The target is a bacterial SH3 domain from Anaerostipes hadrus, and the binder is an antibody Fv. The site spans several strands and the loops beside them, and it mixes acidic and basic side chains with small hydrophobic patches.

Target sequence: MKATVCNCEKLCVRANPSKDSNVLTIIDVDTVLECELGESTDWCSITKINGIPAIGYCMSRYLKTDESNNRKEVKHG

Starting Fv: VH: EVQLQQSGPELVQPGASVKISCKTSGYTFTKFTMHWVKQSHGKSLEWIGGILVGIDEPSYKQSFKDKATLTVDKSSSTAYMELNSLTSEDSAVYYCATGWHDYWGQGTLVTVSA VL: DILLTQSPAILSVSPGERVSFSCRASQSVSILLHWFQQRINGSPRLLIEYINKLQSGIPSRFSGSGSGTDFTLTINSVESEDIADYYCQQHDEDSSTFGSGTKLEIK

This is the structural model for those sequences.
Amino acid sequence: MKATVCNCEKLCVRANPSKDSNVLTIIDVDTVLECELGESTDWCSITKINGIPAIGYCMSRYLKTDESNNRKEVKHG
Amino acid sequence: EVQLQQSGPELVQPGASVKISCKTSGYTFTKFTMHWVKQSHGKSLEWIGGILVGIDEPSYKQSFKDKATLTVDKSSSTAYMELNSLTSEDSAVYYCATGWHDYWGQGTLVTVSA
Amino acid sequence: DILLTQSPAILSVSPGERVSFSCRASQSVSILLHWFQQRINGSPRLLIEYINKLQSGIPSRFSGSGSGTDFTLTINSVESEDIADYYCQQHDEDSSTFGSGTKLEIK
Repeated sequence: MKATVCNCEKLCVRANPSKDSNVLTIIDVDTVLECELGESTDWCSITKINGIPAIGYCMSRYLKTDESNNRKEVKHG
Repeated sequence: EVQLQQSGPELVQPGASVKISCKTSGYTFTKFTMHWVKQSHGKSLEWIGGILVGIDEPSYKQSFKDKATLTVDKSSSTAYMELNSLTSEDSAVYYCATGWHDYWGQGTLVTVSA
Repeated sequence: DILLTQSPAILSVSPGERVSFSCRASQSVSILLHWFQQRINGSPRLLIEYINKLQSGIPSRFSGSGSGTDFTLTINSVESEDIADYYCQQHDEDSSTFGSGTKLEIK
């Protein structure tokens, strides 16, 4: 799915879905990504950055998506 | 030009609350995180917390979770920090700073005196 | 929590001398380490981001180096305008930690 970096000036692209993992690169606000949600809703797996194939993970809270509705946040009681 | 203009100095009594404002201009307020930093006289900088302005989601250093409340008013591009139950240990200069601290406000002196 | 320890607390040097500021982290950090200058009565000013990336408008006499847990800010030839406190800072996406600070004095 497509996503856009928001809520921060710059965003880390990390090697693993963890704040303890190495930062591979830093991307700016408004950067367009393609990404896939994992089991955790906290991290997205990156497949493209500005249309160019890429690998890494970004925190979902800094991404605005066309498909980001409450589907992942709706927890059965 | 990016500017962060903080409210003026506060002289308050112990037990009171104070609300500091940080009015922003020169950038899109809702796209950036706003951070708040405490500096006691002659001491180092201490991060208090940050707020994701676009989704109105604050996070705090554990030691400040019961002391500070971060809010925003998107319509006026203004961030706020409220400090409650003030003691002399809360006397400090408080800064707002955007992004990863690229731009800083001028600081707000809070003095708590009996 | 990550602790950043800066040493020494005070550096006293003569104009034109080379000076180095040490910042030691309690655990390994990636590239998210930055240096700030704070002159008396001023707000902090970003000097160096991501260990060694000099900010626009900062004189080339400033440089940064290090990796893992040990980081250094260097002023190659100190000038009187460099009198200030210097802080290292590390962060993740949500939180931040500042070092204890080093005061630079000019003899």

Every structure described here was computed, and every gain, loss or tie in binding is a computational estimate, not a measurement. Antibody residues carry H: or L: for the heavy or light chain and are numbered sequentially along each chain; residues without a prefix belong to the target. Each variant was made from the best design so far, the parent, and compared with it.

In the starting model, the heavy chain ran along N7 to K10, with H:K31 also reaching V29 and D30, and CDR-H2 meeting R61 and Y62. The light chain laid hydrophobic side chains over C12, V23 and I26, while the acidic run L:D92, L:E93 and L:D94 in CDR-L3 faced the basic R14, K19 and R61.

L:Y50K, in CDR-L2, was predicted to reduce affinity. The tyrosine had rested against I26. Lysine still reached I26, but brought a positive charge close to K10, and the salt bridge from L:E49 to K10 disappeared. Farther away, L:I31 left V23, and L:E93 exchanged its bridge to R14 for contacts with L11 and the C12 backbone. Repulsion from K10 and the loss of the broad aromatic ring could both have contributed.

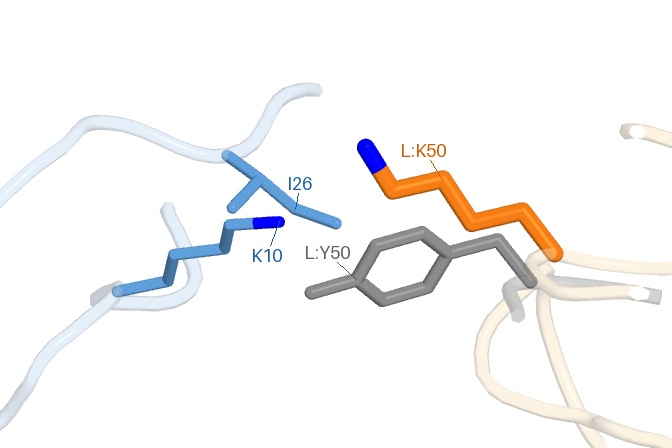
L:Y50K beside K10 and I26, with the old side chain in gray, the new one in orange and the target's residues in blue. The close-ups each come from a single predicted structure, whose polar contacts are dashed; a bond that most other predictions lack is treated as absent in the text.

The binder bearing L:Y50K/L:D92E was expected to hold the target less well than the parent. L:D92, in CDR-L3, had lain against K19 and formed a salt bridge with it; glutamate keeps that charge on a longer side chain. The variant could not be placed reliably on the target, so its contacts were unknown. Since the lysine had been unfavorable alone, the result said little about the glutamate.

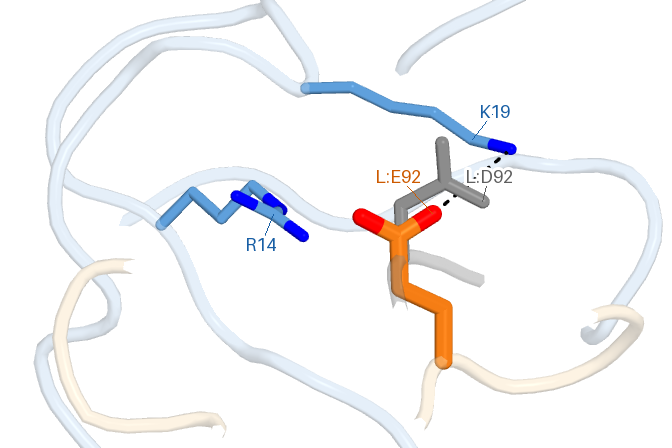
L:D92E, shown with R14 and K19.

Consider H:K31I/L:Y50N, which greatly worsened predicted binding. In the parent, H:K31 of CDR-H1 hydrogen-bonded backbone to backbone with N7 and C8, lay against V29 and D30, and paired with the D30 carboxylate. Isoleucine cannot form that salt bridge, and asparagine offers I26 much less hydrophobic surface than tyrosine. Either change might have been costly, but no dependable binding mode emerged, and the two could not be separated.

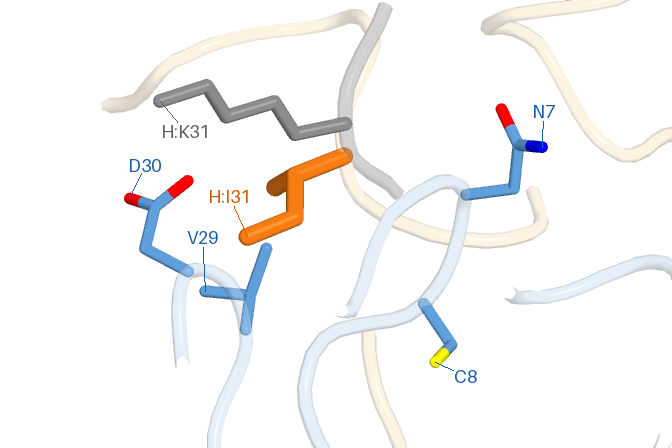
H:K31I near N7, C8, V29 and D30, with the variant laid onto the parent's pose.

For H:L52I/L:S30Q, the computed affinity was higher than the parent's. In CDR-H2, isoleucine sat against N7, R61 and Y62 just as leucine had. In CDR-L1, glutamine retained the serine's contact with V23 and its hydrogen bond to that backbone, and extended to N22. L:Y50 also came against K10, while H:K31 lost some contact with D30. A longer polar side chain plausibly suits the exposed loop around V23, but the gain belonged to the pair. Both mutations were carried forward in the new parent.

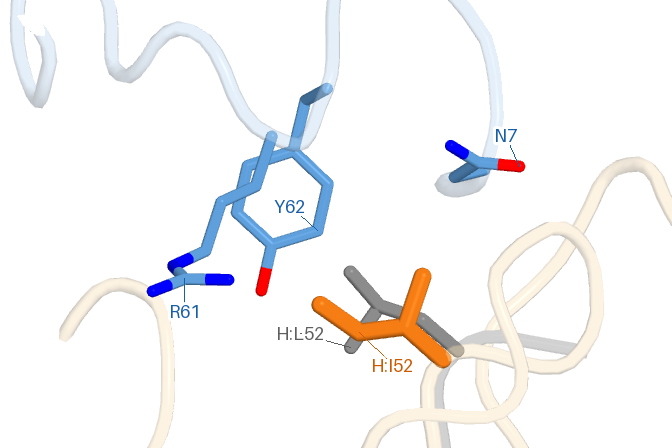
H:L52I among N7, R61 and Y62.

With L:E49W, the modelled complex seemed much more loosely bound. This framework glutamate only grazed K10 in the parent, although it had formed a salt bridge there in the starting model. Tryptophan made fuller contact with the lysine, so the contacts alone did not explain the drop. Possibly the negative charge mattered even at a distance, or the indole was too bulky for this framework position.

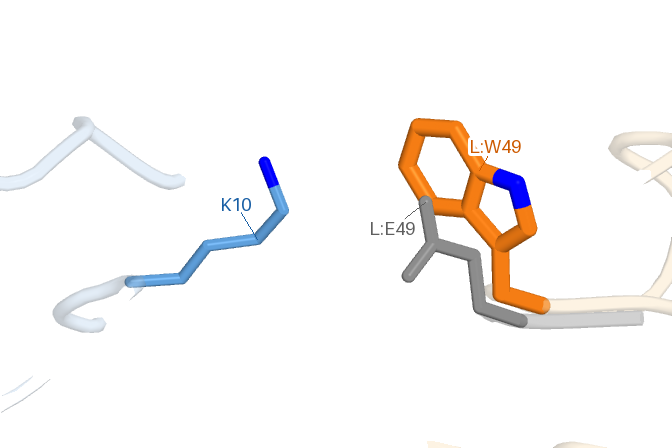
L:E49W next to K10.

The H:D102G variant showed essentially unchanged predicted binding. The aspartate, in CDR-H3, had been close to the like-charged E9, and glycine made no consistent contact with the target. Removing a repulsion might look an easy gain, but perhaps it was weak, or the relief was offset by a more flexible loop. The parent kept its aspartate.

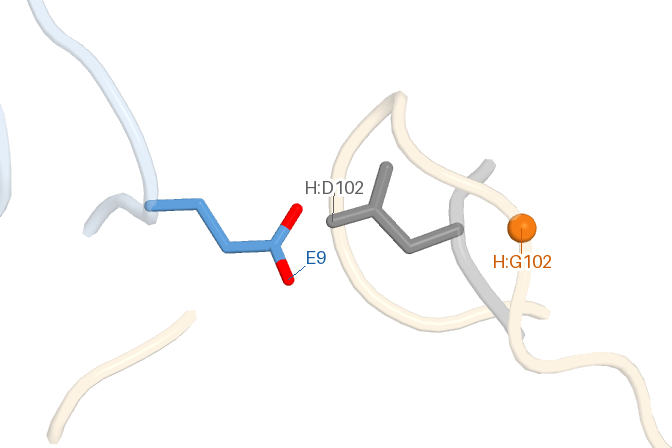
H:D102G in the vicinity of E9.

H:W100N, also in CDR-H3, came out as affinity-enhancing in the prediction. The tryptophan had contacted K10 in the starting model, but in the current parent it merely brushed E9. Asparagine settled against E9; elsewhere, L:Q30 gained a hydrogen bond to the S21 backbone and L:E93 left M59. A small polar amide probably suited this charged stretch better than a large ring that found little to cover. This variant became the parent.

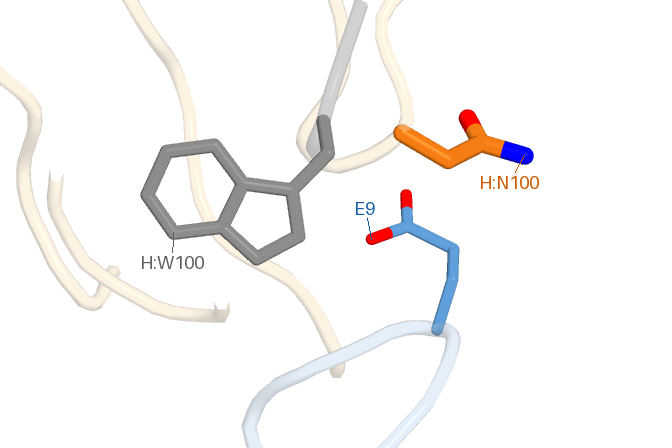
H:W100N alongside E9.

The binder carrying H:F32L was predicted to stick about as well as the parent. The CDR-H1 phenylalanine had covered C8, E9 and V29, and leucine kept the first two. H:K31 also lost V29 and H:T33 lost a hydrogen bond to the N7 backbone, while L:E49 regained its bridge to K10. A smaller hydrophobic side chain was apparently adequate here, but without an advantage it was not retained.

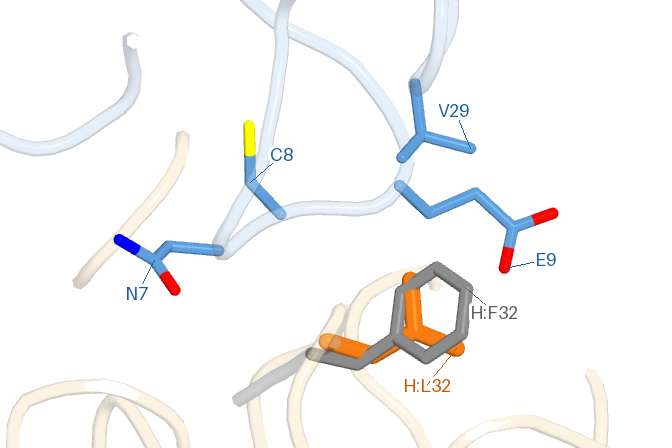
H:F32L with N7, C8, E9 and V29.

L:I31P, in CDR-L1, tended to leave computed binding alone. Isoleucine had leaned on I26, whereas proline leaned on V23, another part of the same hydrophobic patch. The neighboring L:Q30 lost its hold on S21 and N22, and H:T33 lost a bond to N7, but L:D92 gained a salt bridge to R14. These exchanges may have roughly cancelled, and the isoleucine stayed.

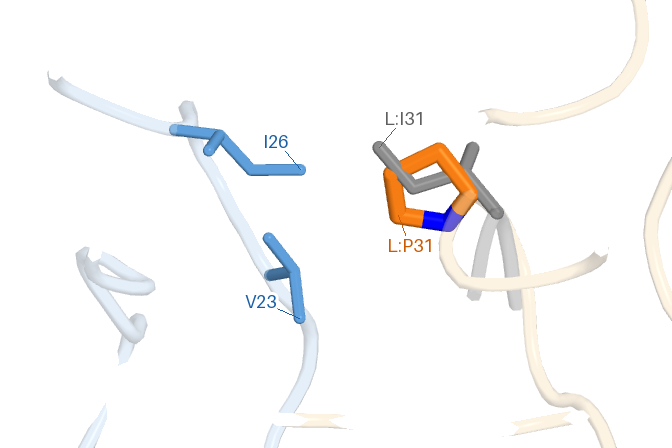
L:I31P, shown with V23 and I26.

Seemingly, the affinity of L:Y50Q was lower than the parent's in the model. Tyrosine by now spanned K10 and I26, and glutamine touched only I26. L:Q30 lost its hydrogen bonds to the S21 and V23 backbones, although L:L32 reached I26 and L:E49 paired with K10. Because a neutral replacement also did worse, charge repulsion could not be the whole story at this position. The aromatic ring itself was probably useful.

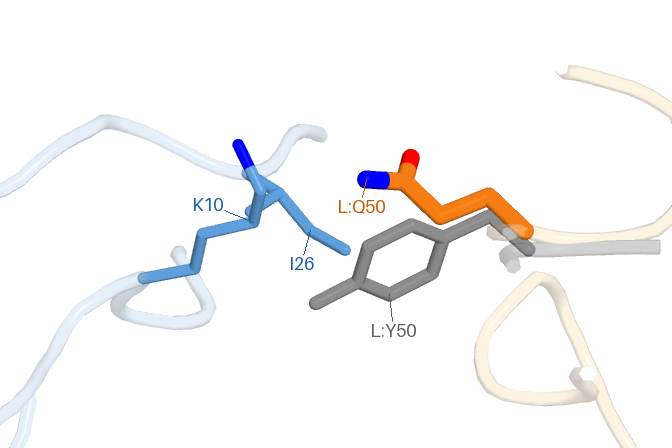
L:Y50Q beside K10 and I26.

With H:I52F/L:D92N, the complex was predicted to be far less tightly bound. Phenylalanine kept R61 and Y62 but lost the isoleucine's contact with N7. L:D92 had been only loosely in touch with R14 and K19, and asparagine just grazed R14. The ring may have fitted poorly, and neutralizing the aspartate may have weakened attraction to the basic patch; neither mutation was tested alone.

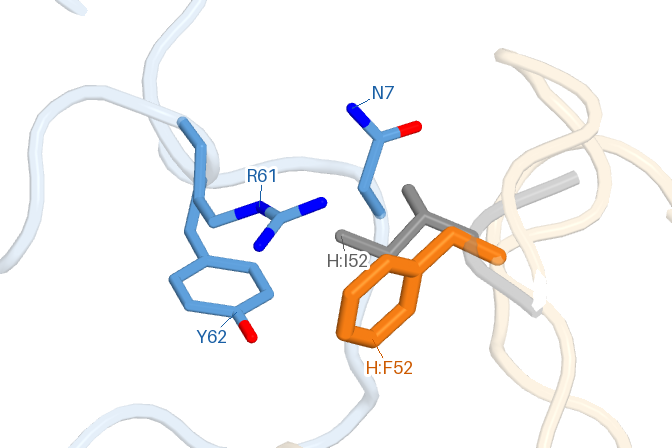
H:I52F among N7, R61 and Y62.

The H:G54F variant showed reduced binding in the calculation. Both the glycine and the phenylalanine made only marginal contact with N7, so the contacts offered no explanation. The ring found no substantial surface to bury, and CDR-H2 may have relied on the backbone freedom of glycine.

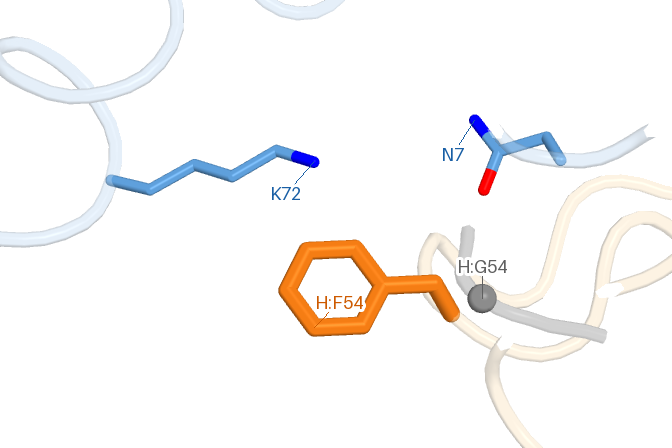
H:G54F, shown with N7 and K72.

H:I52V/H:N100F was predicted to be strongly affinity-reducing. Valine shortened the side chain that had fitted against N7, R61 and Y62, while phenylalanine replaced the polar residue beside E9. The model gave no trustworthy placement, so no new contacts could be read. The result was consistent with the earlier preference for asparagine over an aromatic at H:100, but the valine could equally have been responsible.

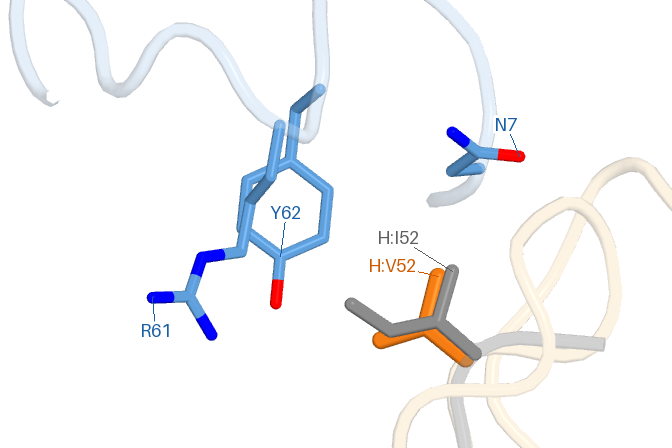
H:I52V near N7, R61 and Y62, with the variant superimposed on the parent's pose.

The binder bearing H:G99R was expected to grip the target better than the parent. This CDR-H3 glycine had made no lasting contact, whereas arginine lay along E9 and formed a salt bridge with it. Across the interface, L:D92 paired with R14, and L:E93 and L:D94 gained hydrogen bonds to Y62. Supplying a countercharge for E9 probably helped, perhaps together with better seating of CDR-L3. The arginine was carried into the new parent.

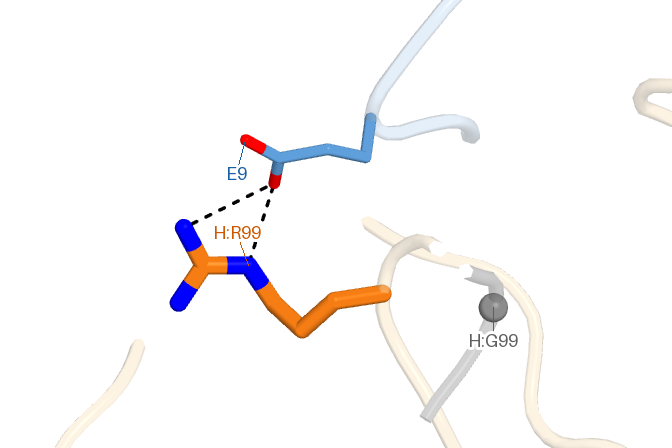
H:G99R next to E9.

Consider H:T33D, in CDR-H1, which left predicted binding about where it was. Threonine had hydrogen-bonded to the N7 backbone, including through its own main chain, while aspartate scarcely reached N7. H:R99 lost E9 and L:D92 lost R14, but L:E93 took over the bridge to R14, and both of these light-chain acids came against K19. The tie suggested that the charged contacts could compensate for one another, and that even the E9 bridge was not indispensable. Threonine was kept.

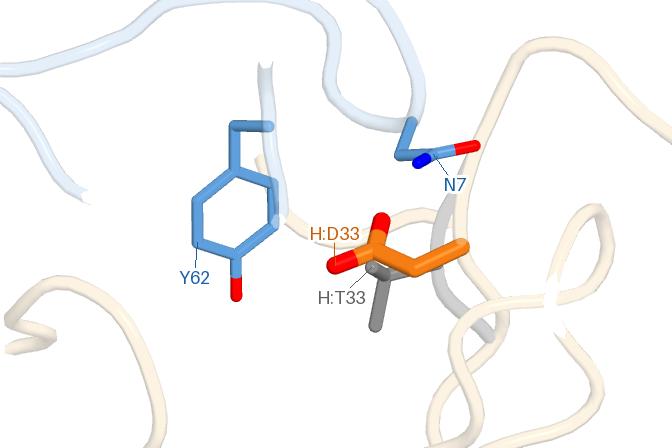
H:T33D with N7 and Y62.

For H:K31T, the estimated affinity fell below the parent's. Threonine preserved the main-chain hydrogen bonding to N7 and added a similar bond to C8, but lost the lysine's contact with V29 and its salt bridge to D30. Backbone pairing alone therefore seemed insufficient. A need for a long, positive side chain would also fit the earlier variant containing H:K31I.

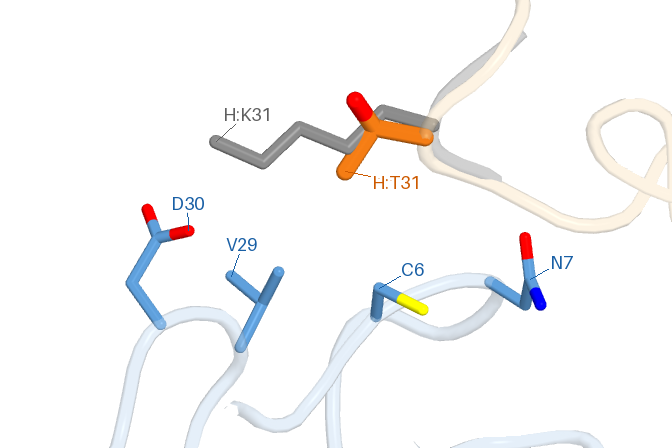
H:K31T, shown with C6, N7, V29 and D30.

The best design overall combined H:L52I, H:G99R, H:W100N and L:S30Q. Its predicted binding was far better than that of the starting Fv, and its interface was modelled with confidence.

Final Fv: VH: EVQLQQSGPELVQPGASVKISCKTSGYTFTKFTMHWVKQSHGKSLEWIGGIIVGIDEPSYKQSFKDKATLTVDKSSSTAYMELNSLTSEDSAVYYCATRNHDYWGQGTLVTVSA VL: DILLTQSPAILSVSPGERVSFSCRASQSVQILLHWFQQRINGSPRLLIEYINKLQSGIPSRFSGSGSGTDFTLTINSVESEDIADYYCQQHDEDSSTFGSGTKLEIK

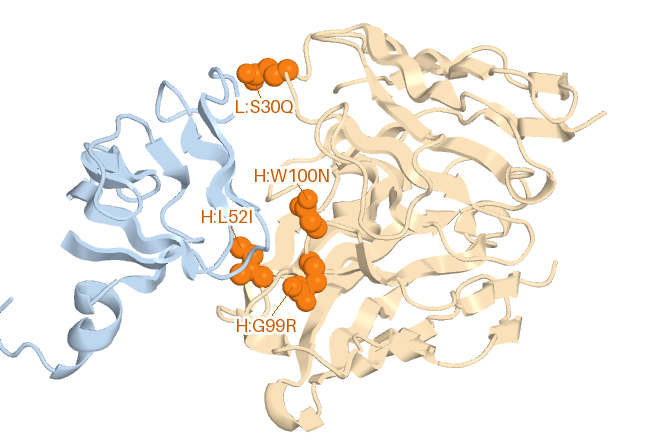
The final complex, with the target in pale blue, the binder in pale orange and the side chains that differ from the start as orange spheres.

Against this target, the predictions favor matching charge patch by patch. On the heavy-chain side, that means lysine at H:31 for D30 and arginine at H:99 for E9, with a small polar residue at H:100 against E9 and K10. The basic patch was met by acids throughout: L:D92 at R14, L:D94 at K19 and R61, and H:E57 at R61, with L:E93 lying over C8, L11, C12 and Y62. Those acids were not tested individually, so their support comes mainly from the models.

For the remaining surface, the predictions favor tyrosine at L:50 across K10 and I26, hydrophobic residues at L:31 and L:32 over V23 and its neighbors, and phenylalanine or leucine at H:32. Isoleucine at H:52 against N7, R61 and Y62, and glutamine at L:30 bonding to the S21 and V23 backbones, were favored as a pair. H:33, H:102 and L:31 each tolerated the substitution tried. The changes to avoid are exchanging the L:50 ring for a polar or positive side chain, removing the charge at H:31, and placing bulky aromatics at L:49, H:54 or H:100.